Researcher: The target is a DUF4176 domain-containing protein from Bacillota, or possibly one domain of it: MSQDIHNTDSLLPVGSVVILKGLDQTIMIYGRMQRQLGKSILWDYVGCPYPQGFLSEDYNIFFNHNQVYQTLFKGYETETELELREKLVEKFKQ

The starting design is an 86-residue minibinder: GFKKRVRKIFKLAKKAKKQEDDAEQASILGMLRVLLKFLIDSDDDDDKKKKAKLRRFLRVYKKDKNTSKAIKRLIKITEKVFGFNN

The two are predicted to dock like this:
């Protein structure tokens, strides 16, 4: 978990569309607090190209909150999303 | 040609990413990998436009103080391969 994600307010919801530093391609967040297979690094996010959606693993980007240059759209937020967000942050504190 | 040069850098970036333990540095390499994949697969952009996208990405991370020496070295190799000598 990166230094930028120490509380639930900082972690973007799934469905958020962002611009990453230096990358023209817009990215939709579809996973949070993910590890790549065979790797120990815990990533704040995994995203796919927007508007294309999931194309293949070759187009997936694992990234942390500090790579986000701009949030174009904040994903859908509900009580169940917030509850999940809080559980994710708590689970990966350690 | 252009695609051959992109594939060369893609291979170097993929190898570097597999050996990278730092999350921030691995993220930079991941973004470069995806950019290069789009440059290979894109039908919509000519080579001039594709080079501009790549050059912009490289400039951002070349100037970033958090970018590792290893990644800055890869950036220099990429600049030489594509003729971005600025």

How does it sit?

Modeller: Every structure and outcome here is a computed prediction, and none comes from an experiment. The binder's second helix runs from target W43, across L20, I61 and L23, to P49 and Y59. Its third helix lies along the target loop from K21 to D24, and its first reaches target Q36.

Researcher: The first step makes binder mutations A23V and D41Y. A23 rests on target W43, while D41 lies against target Y59 and hydrogen-bonds to it. What happens?

Modeller: The pair is predicted to bind worse than the start. V23 adds target I41, but Y41 only grazes Y59, and binder K17 and R33 lose their hydrogen bonds to the target. Those losses may outweigh the extra packing.

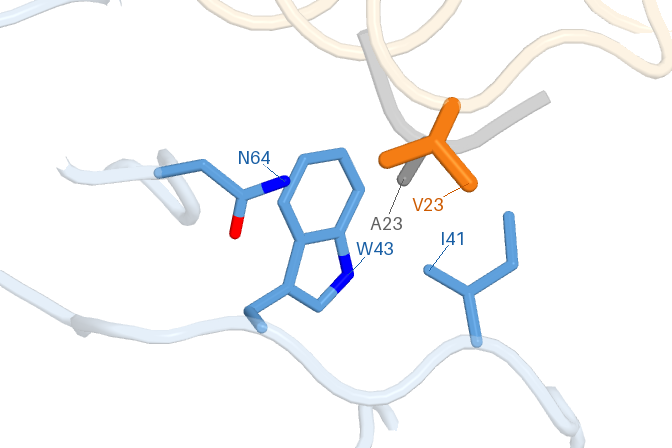
Binder mutation A23V near target I41, W43 and N64, with the old side chain gray, the new one orange and target residues blue. These views use one predicted model apiece and draw its polar contacts as dashes; the text follows the consensus of the predictions, so the two can differ.

Researcher: What about A23D with R33K? A23 sits on target W43, and R33 hydrogen-bonds to the backbone of target D58 and N60.

Modeller: It scores level with the start, which stays the running best. D23 touches target I41 and W43 and hydrogen-bonds to N64, while K33 hardly reaches E57 and D58. A gain and a loss may cancel.

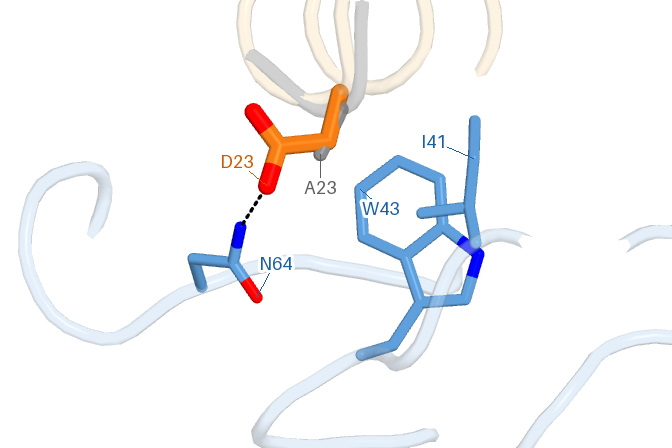
Binder mutation A23D beside target I41, W43 and N64.

Researcher: In the third helix, Y61 lies against target K21 and hydrogen-bonds to its backbone. How does Y61A fare?

Modeller: The predicted effect is negative. Alanine makes no lasting target contact, and binder V60 also loses K21. Since this mutation comes alone, the tyrosine probably helps hold that loop through its ring and hydroxyl.

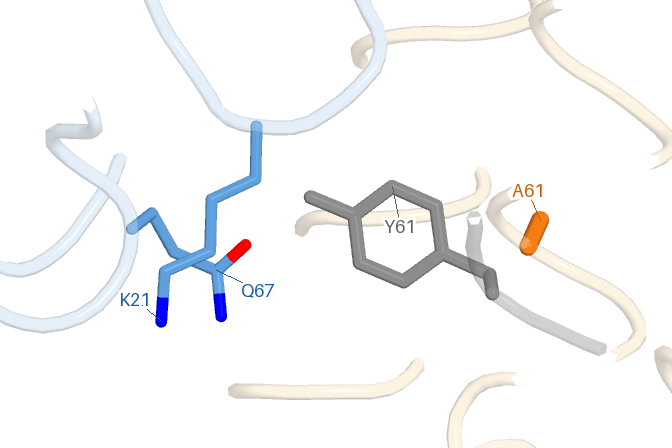
Binder mutation Y61A with target K21 and Q67.

Researcher: Next are M31Q and L35Y in the second helix, where M31 contacts target L20 and I61, and L35 contacts target L23.

Modeller: Together they score below the start. Both new residues touch target L23, and Y35 hydrogen-bonds to the backbone of G22 and D24, but Q31 leaves L20 and I61. New polar bonds may be poor compensation for that hydrophobic packing.

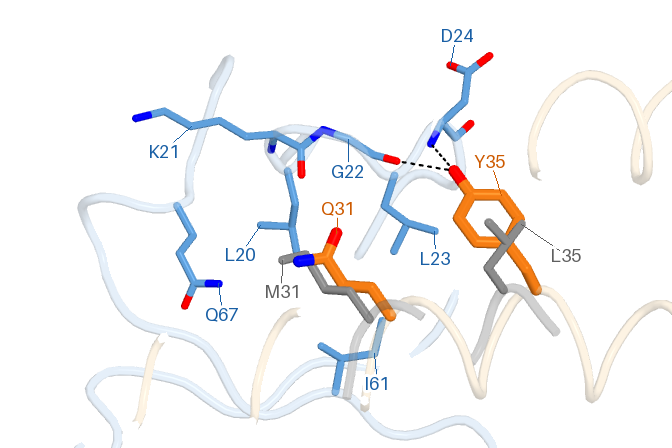
Binder mutations M31Q and L35Y among target L20, G22, L23, D24 and I61.

Researcher: Further along that helix, F38 lies against target Q25, P49 and Y59. What does F38M do?

Modeller: It is predicted to bind far better and becomes the running best. Methionine touches the same residues, so the contacts alone don't explain the gain. Its flexible chain may fit there more comfortably than a rigid ring.

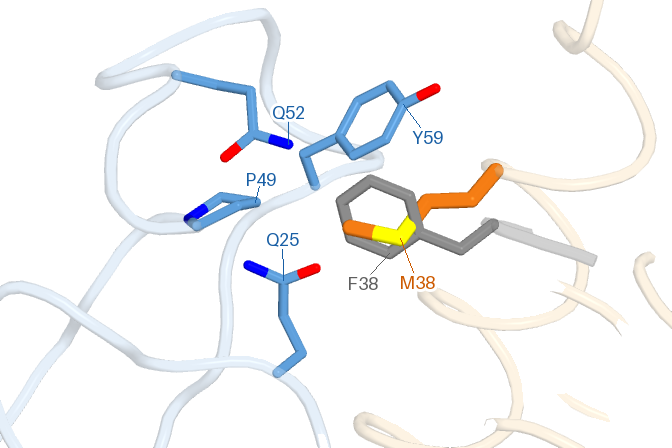
Binder mutation F38M with target Q25, P49 and Y59.

Researcher: With M38 carried forward, the next step is A23V and M31T. A23 meets target W43, and M31 now meets target L20, L23 and I61.

Modeller: That scores far below the running best. V23 touches target I41 instead of W43, T31 loses L20, and binder S27 loses its bond to the target F62 backbone. Threonine may be too short and polar for this patch, though valine could share the blame.

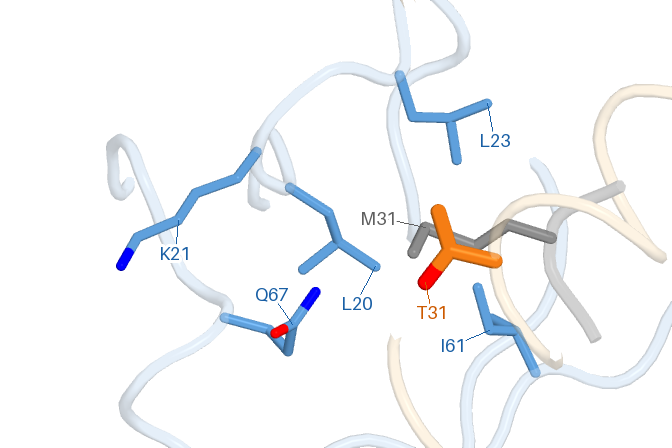
Binder mutation M31T near target L20, L23 and I61.

Researcher: And K17E with K53M? K17, in the first helix, only brushes target Q36 and F62 in the running best. K53, in the third, leans on target D24 and hydrogen-bonds to Q25.

Modeller: The predicted effect is positive, and both mutations are carried forward. The backbone of E17 hydrogen-bonds to target K39, M53 stays against D24, and binder A23 gains target I41. Removing a positive charge near target K39 may help, but neither mutation is tested alone.

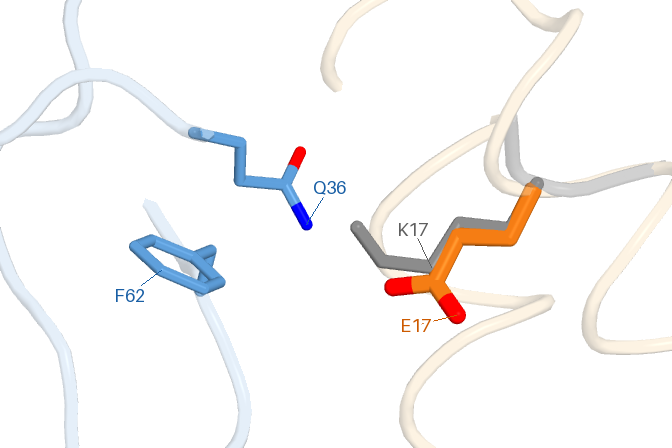
Binder mutation K17E with target Q36 and F62.

Researcher: Then comes A23P with M53K. A23 now touches target I41 and W43, and M53 touches target D24.

Modeller: This is predicted to bind worse than the running best. Proline keeps alanine's contacts, but K53 scarcely meets target D24, and binder L35 and R56 lose their packing on target L23 and D24. The lysine may unsettle that side, or proline may alter the start of the second helix.

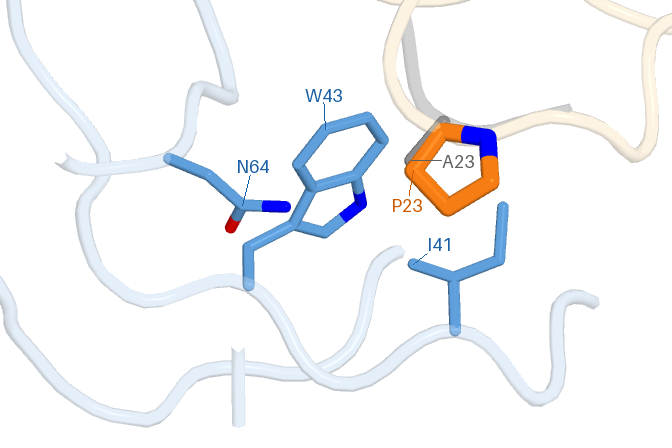
Binder mutation A23P beside target I41, W43 and N64.

Researcher: S27, in the second helix, touches target W43 and hydrogen-bonds to Q67 and the F62 backbone. What about S27W?

Modeller: It scores below the running best. Tryptophan reaches target L20, F63 and Q67 but gives up serine's hydrogen bonds, and binder M31 loses target I61. This closely packed spot seems to suit a small hydroxyl group more than a bulky ring.

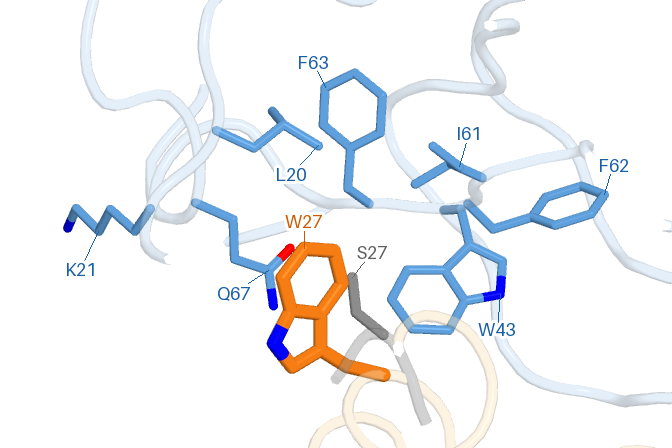
Binder mutation S27W among target L20, W43, F62, F63 and Q67.

Researcher: E20, in a binder loop, hydrogen-bonds through its backbone to target K39. How does E20Q compare?

Modeller: The predicted effect is neutral, so E20 stays. Glutamine makes the same backbone bond, which suggests the side chain's charge matters little here.

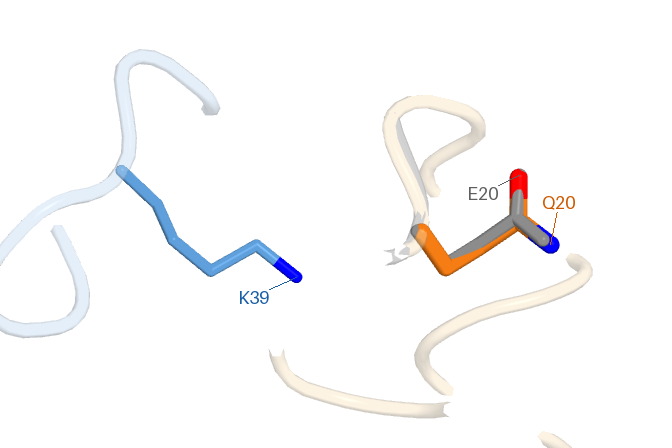
Binder mutation E20Q next to target K39.

Researcher: Binder E17 also bonds to target K39 through its backbone. What does E17D give?

Modeller: It scores about even with the running best and is not kept. D17 retains that bond, adds a salt bridge to K39 and hydrogen-bonds to target Q36. Such polar contacts may only repay the cost of displacing water.

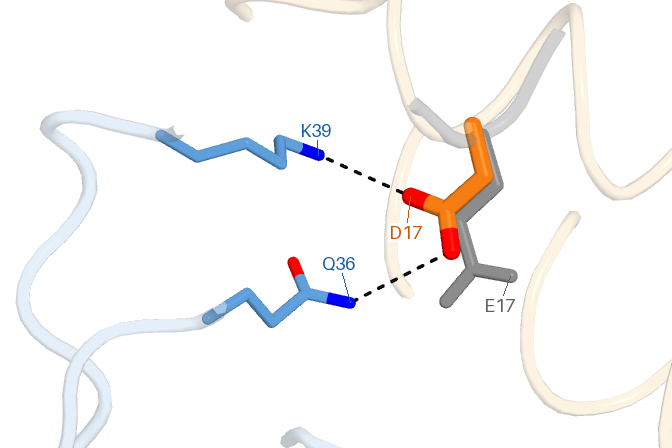
Binder mutation E17D with target Q36 and K39.

Researcher: The next step pairs D21G with K37T. Loop residue D21 grazes target I41, while K37, in the second helix, lies against target D58 and Y59 and forms a salt bridge with D58.

Modeller: Predicted binding is about the same, and the running best stands. G21 still grazes target I41, though binder A23 loses it. T37 keeps the packing without the salt bridge, so that charge pair looks dispensable.

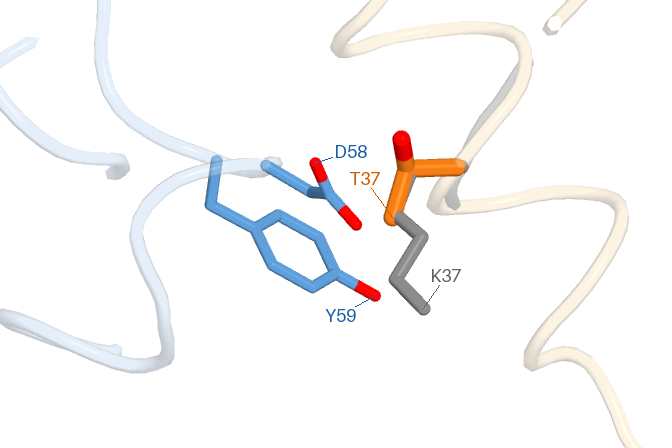
Binder mutation K37T beside target D58 and Y59.

Researcher: What of V34L with M38Y? V34 contacts target Y59 and I61, and M38 contacts target Q25, P49 and Y59.

Modeller: The predicted effect is negative. L34 adds target Q25, but Y38 is left with only a glancing touch on Y59, and binder L35 loses target L23. A poorly fitting ring at 38 would agree with the F38M result, although leucine's part is not separated.

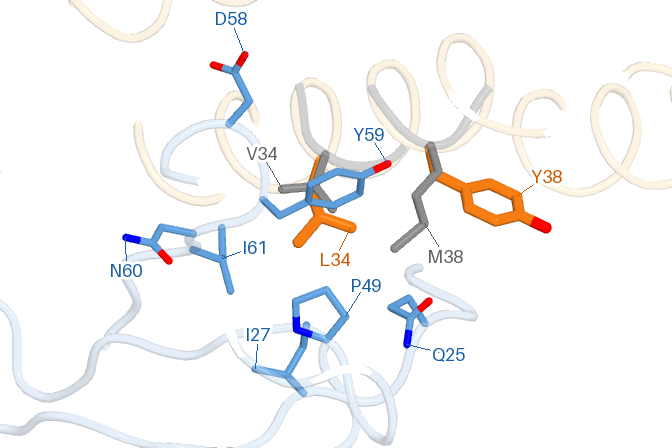
Binder mutations V34L and M38Y near target Q25, P49, Y59 and I61.

Researcher: Now K37T comes with Y61D. K37 has its packing on target D58 and Y59 and its salt bridge, and Y61 holds target K21.

Modeller: The design is predicted to bind far worse. T37 again keeps its packing, but D61 has no stable target contact, and binder S27 loses its bond to target F62. Y61D is the likelier cause, since K37T is tolerated alongside D21G and Y61A is unfavorable alone.

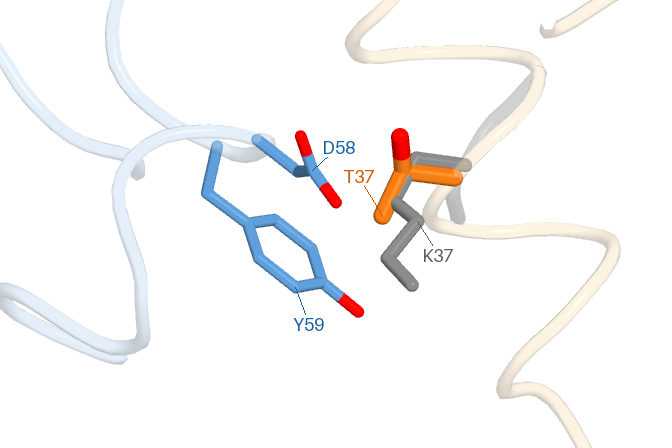
Binder mutation K37T with target D58 and Y59.

Researcher: How about A23W and V34F? A23 rests on target I41 and W43, and V34 on target Y59 and I61.

Modeller: They score on a par with the running best and are not kept. W23 adds target N64, N66 and Q67, and F34 adds target Q25, I27 and P49. However, binder S27 loses its bond to F62, and binder M31 leaves L20 and I61. The rings seem to gain contacts at their neighbors' expense.

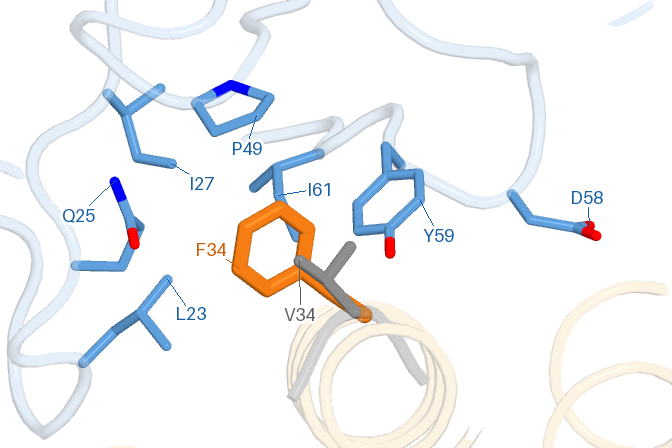
Binder mutation V34F among target Q25, I27, P49, Y59 and I61.

Researcher: Next is R33I with M38F. R33 hydrogen-bonds to the backbone of target E57, D58 and N60, and M38 sits against target Q25, P49 and Y59.

Modeller: That scores far below the running best. The binder cannot be placed reliably on the target, so there are no new contacts to describe. The step reverses the favorable F38M, and isoleucine cannot make arginine's side-chain hydrogen bonds, so both may contribute.

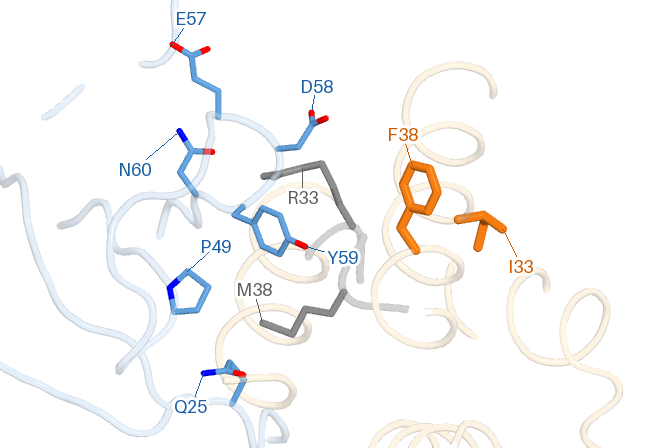
Binder mutations M38F and R33I, laid onto the earlier design's pose, with target Q25, P49, E57, D58, Y59 and N60.

Researcher: And D41E with M53A? D41 hydrogen-bonds to target Y59, and M53 lies against target D24.

Modeller: The predicted effect is neutral, so neither is carried forward. E41 makes only faint contact with Y59, while A53 still touches D24. Neither that hydrogen bond nor methionine's length appears essential.

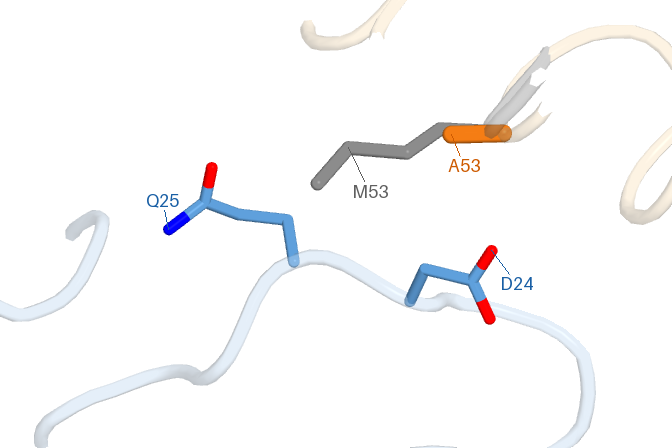
Binder mutation M53A near target D24 and Q25.

Researcher: Which design is best overall?

Modeller: The one carrying K17E, F38M and K53M. It is predicted to bind far better than the start, and its interface is modelled with confidence. Its sequence is: GFKKRVRKIFKLAKKAEKQEDDAEQASILGMLRVLLKMLIDSDDDDDKKKKAMLRRFLRVYKKDKNTSKAIKRLIKITEKVFGFNN

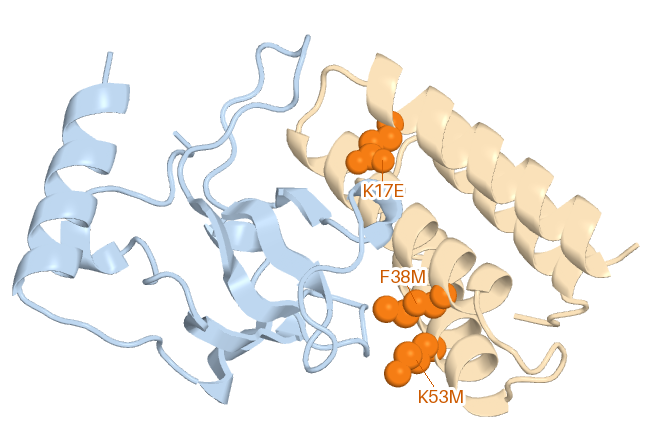
The whole final complex, with the target pale blue, the binder pale orange and the side chains that differ from the start as orange spheres.

Researcher: So what does this target want from a binder?

Modeller: The predictions favor an interface carried by the binder's second helix and supported by its third. The clearest preferences are flexible methionine at 38 against target Q25, P49 and Y59, small hydrogen-bonding serine at 27 beside target F62 and Q67, and tyrosine at 61 on target K21.

Paired mutations give less certain support for a long hydrophobic side chain at binder position 31, over target L20, L23 and I61, an acidic residue at 17 and an uncharged one at 53. Arginine at 33 bonds to the target backbone, though lysine is tolerated in one pairing.

The predictions argue against aromatic rings at 38, bulk at 27 and removing the ring at 61, and probably against polar residues at 31. Extra contacts alone bring no predicted gain, particularly when they displace those of binder S27 and M31.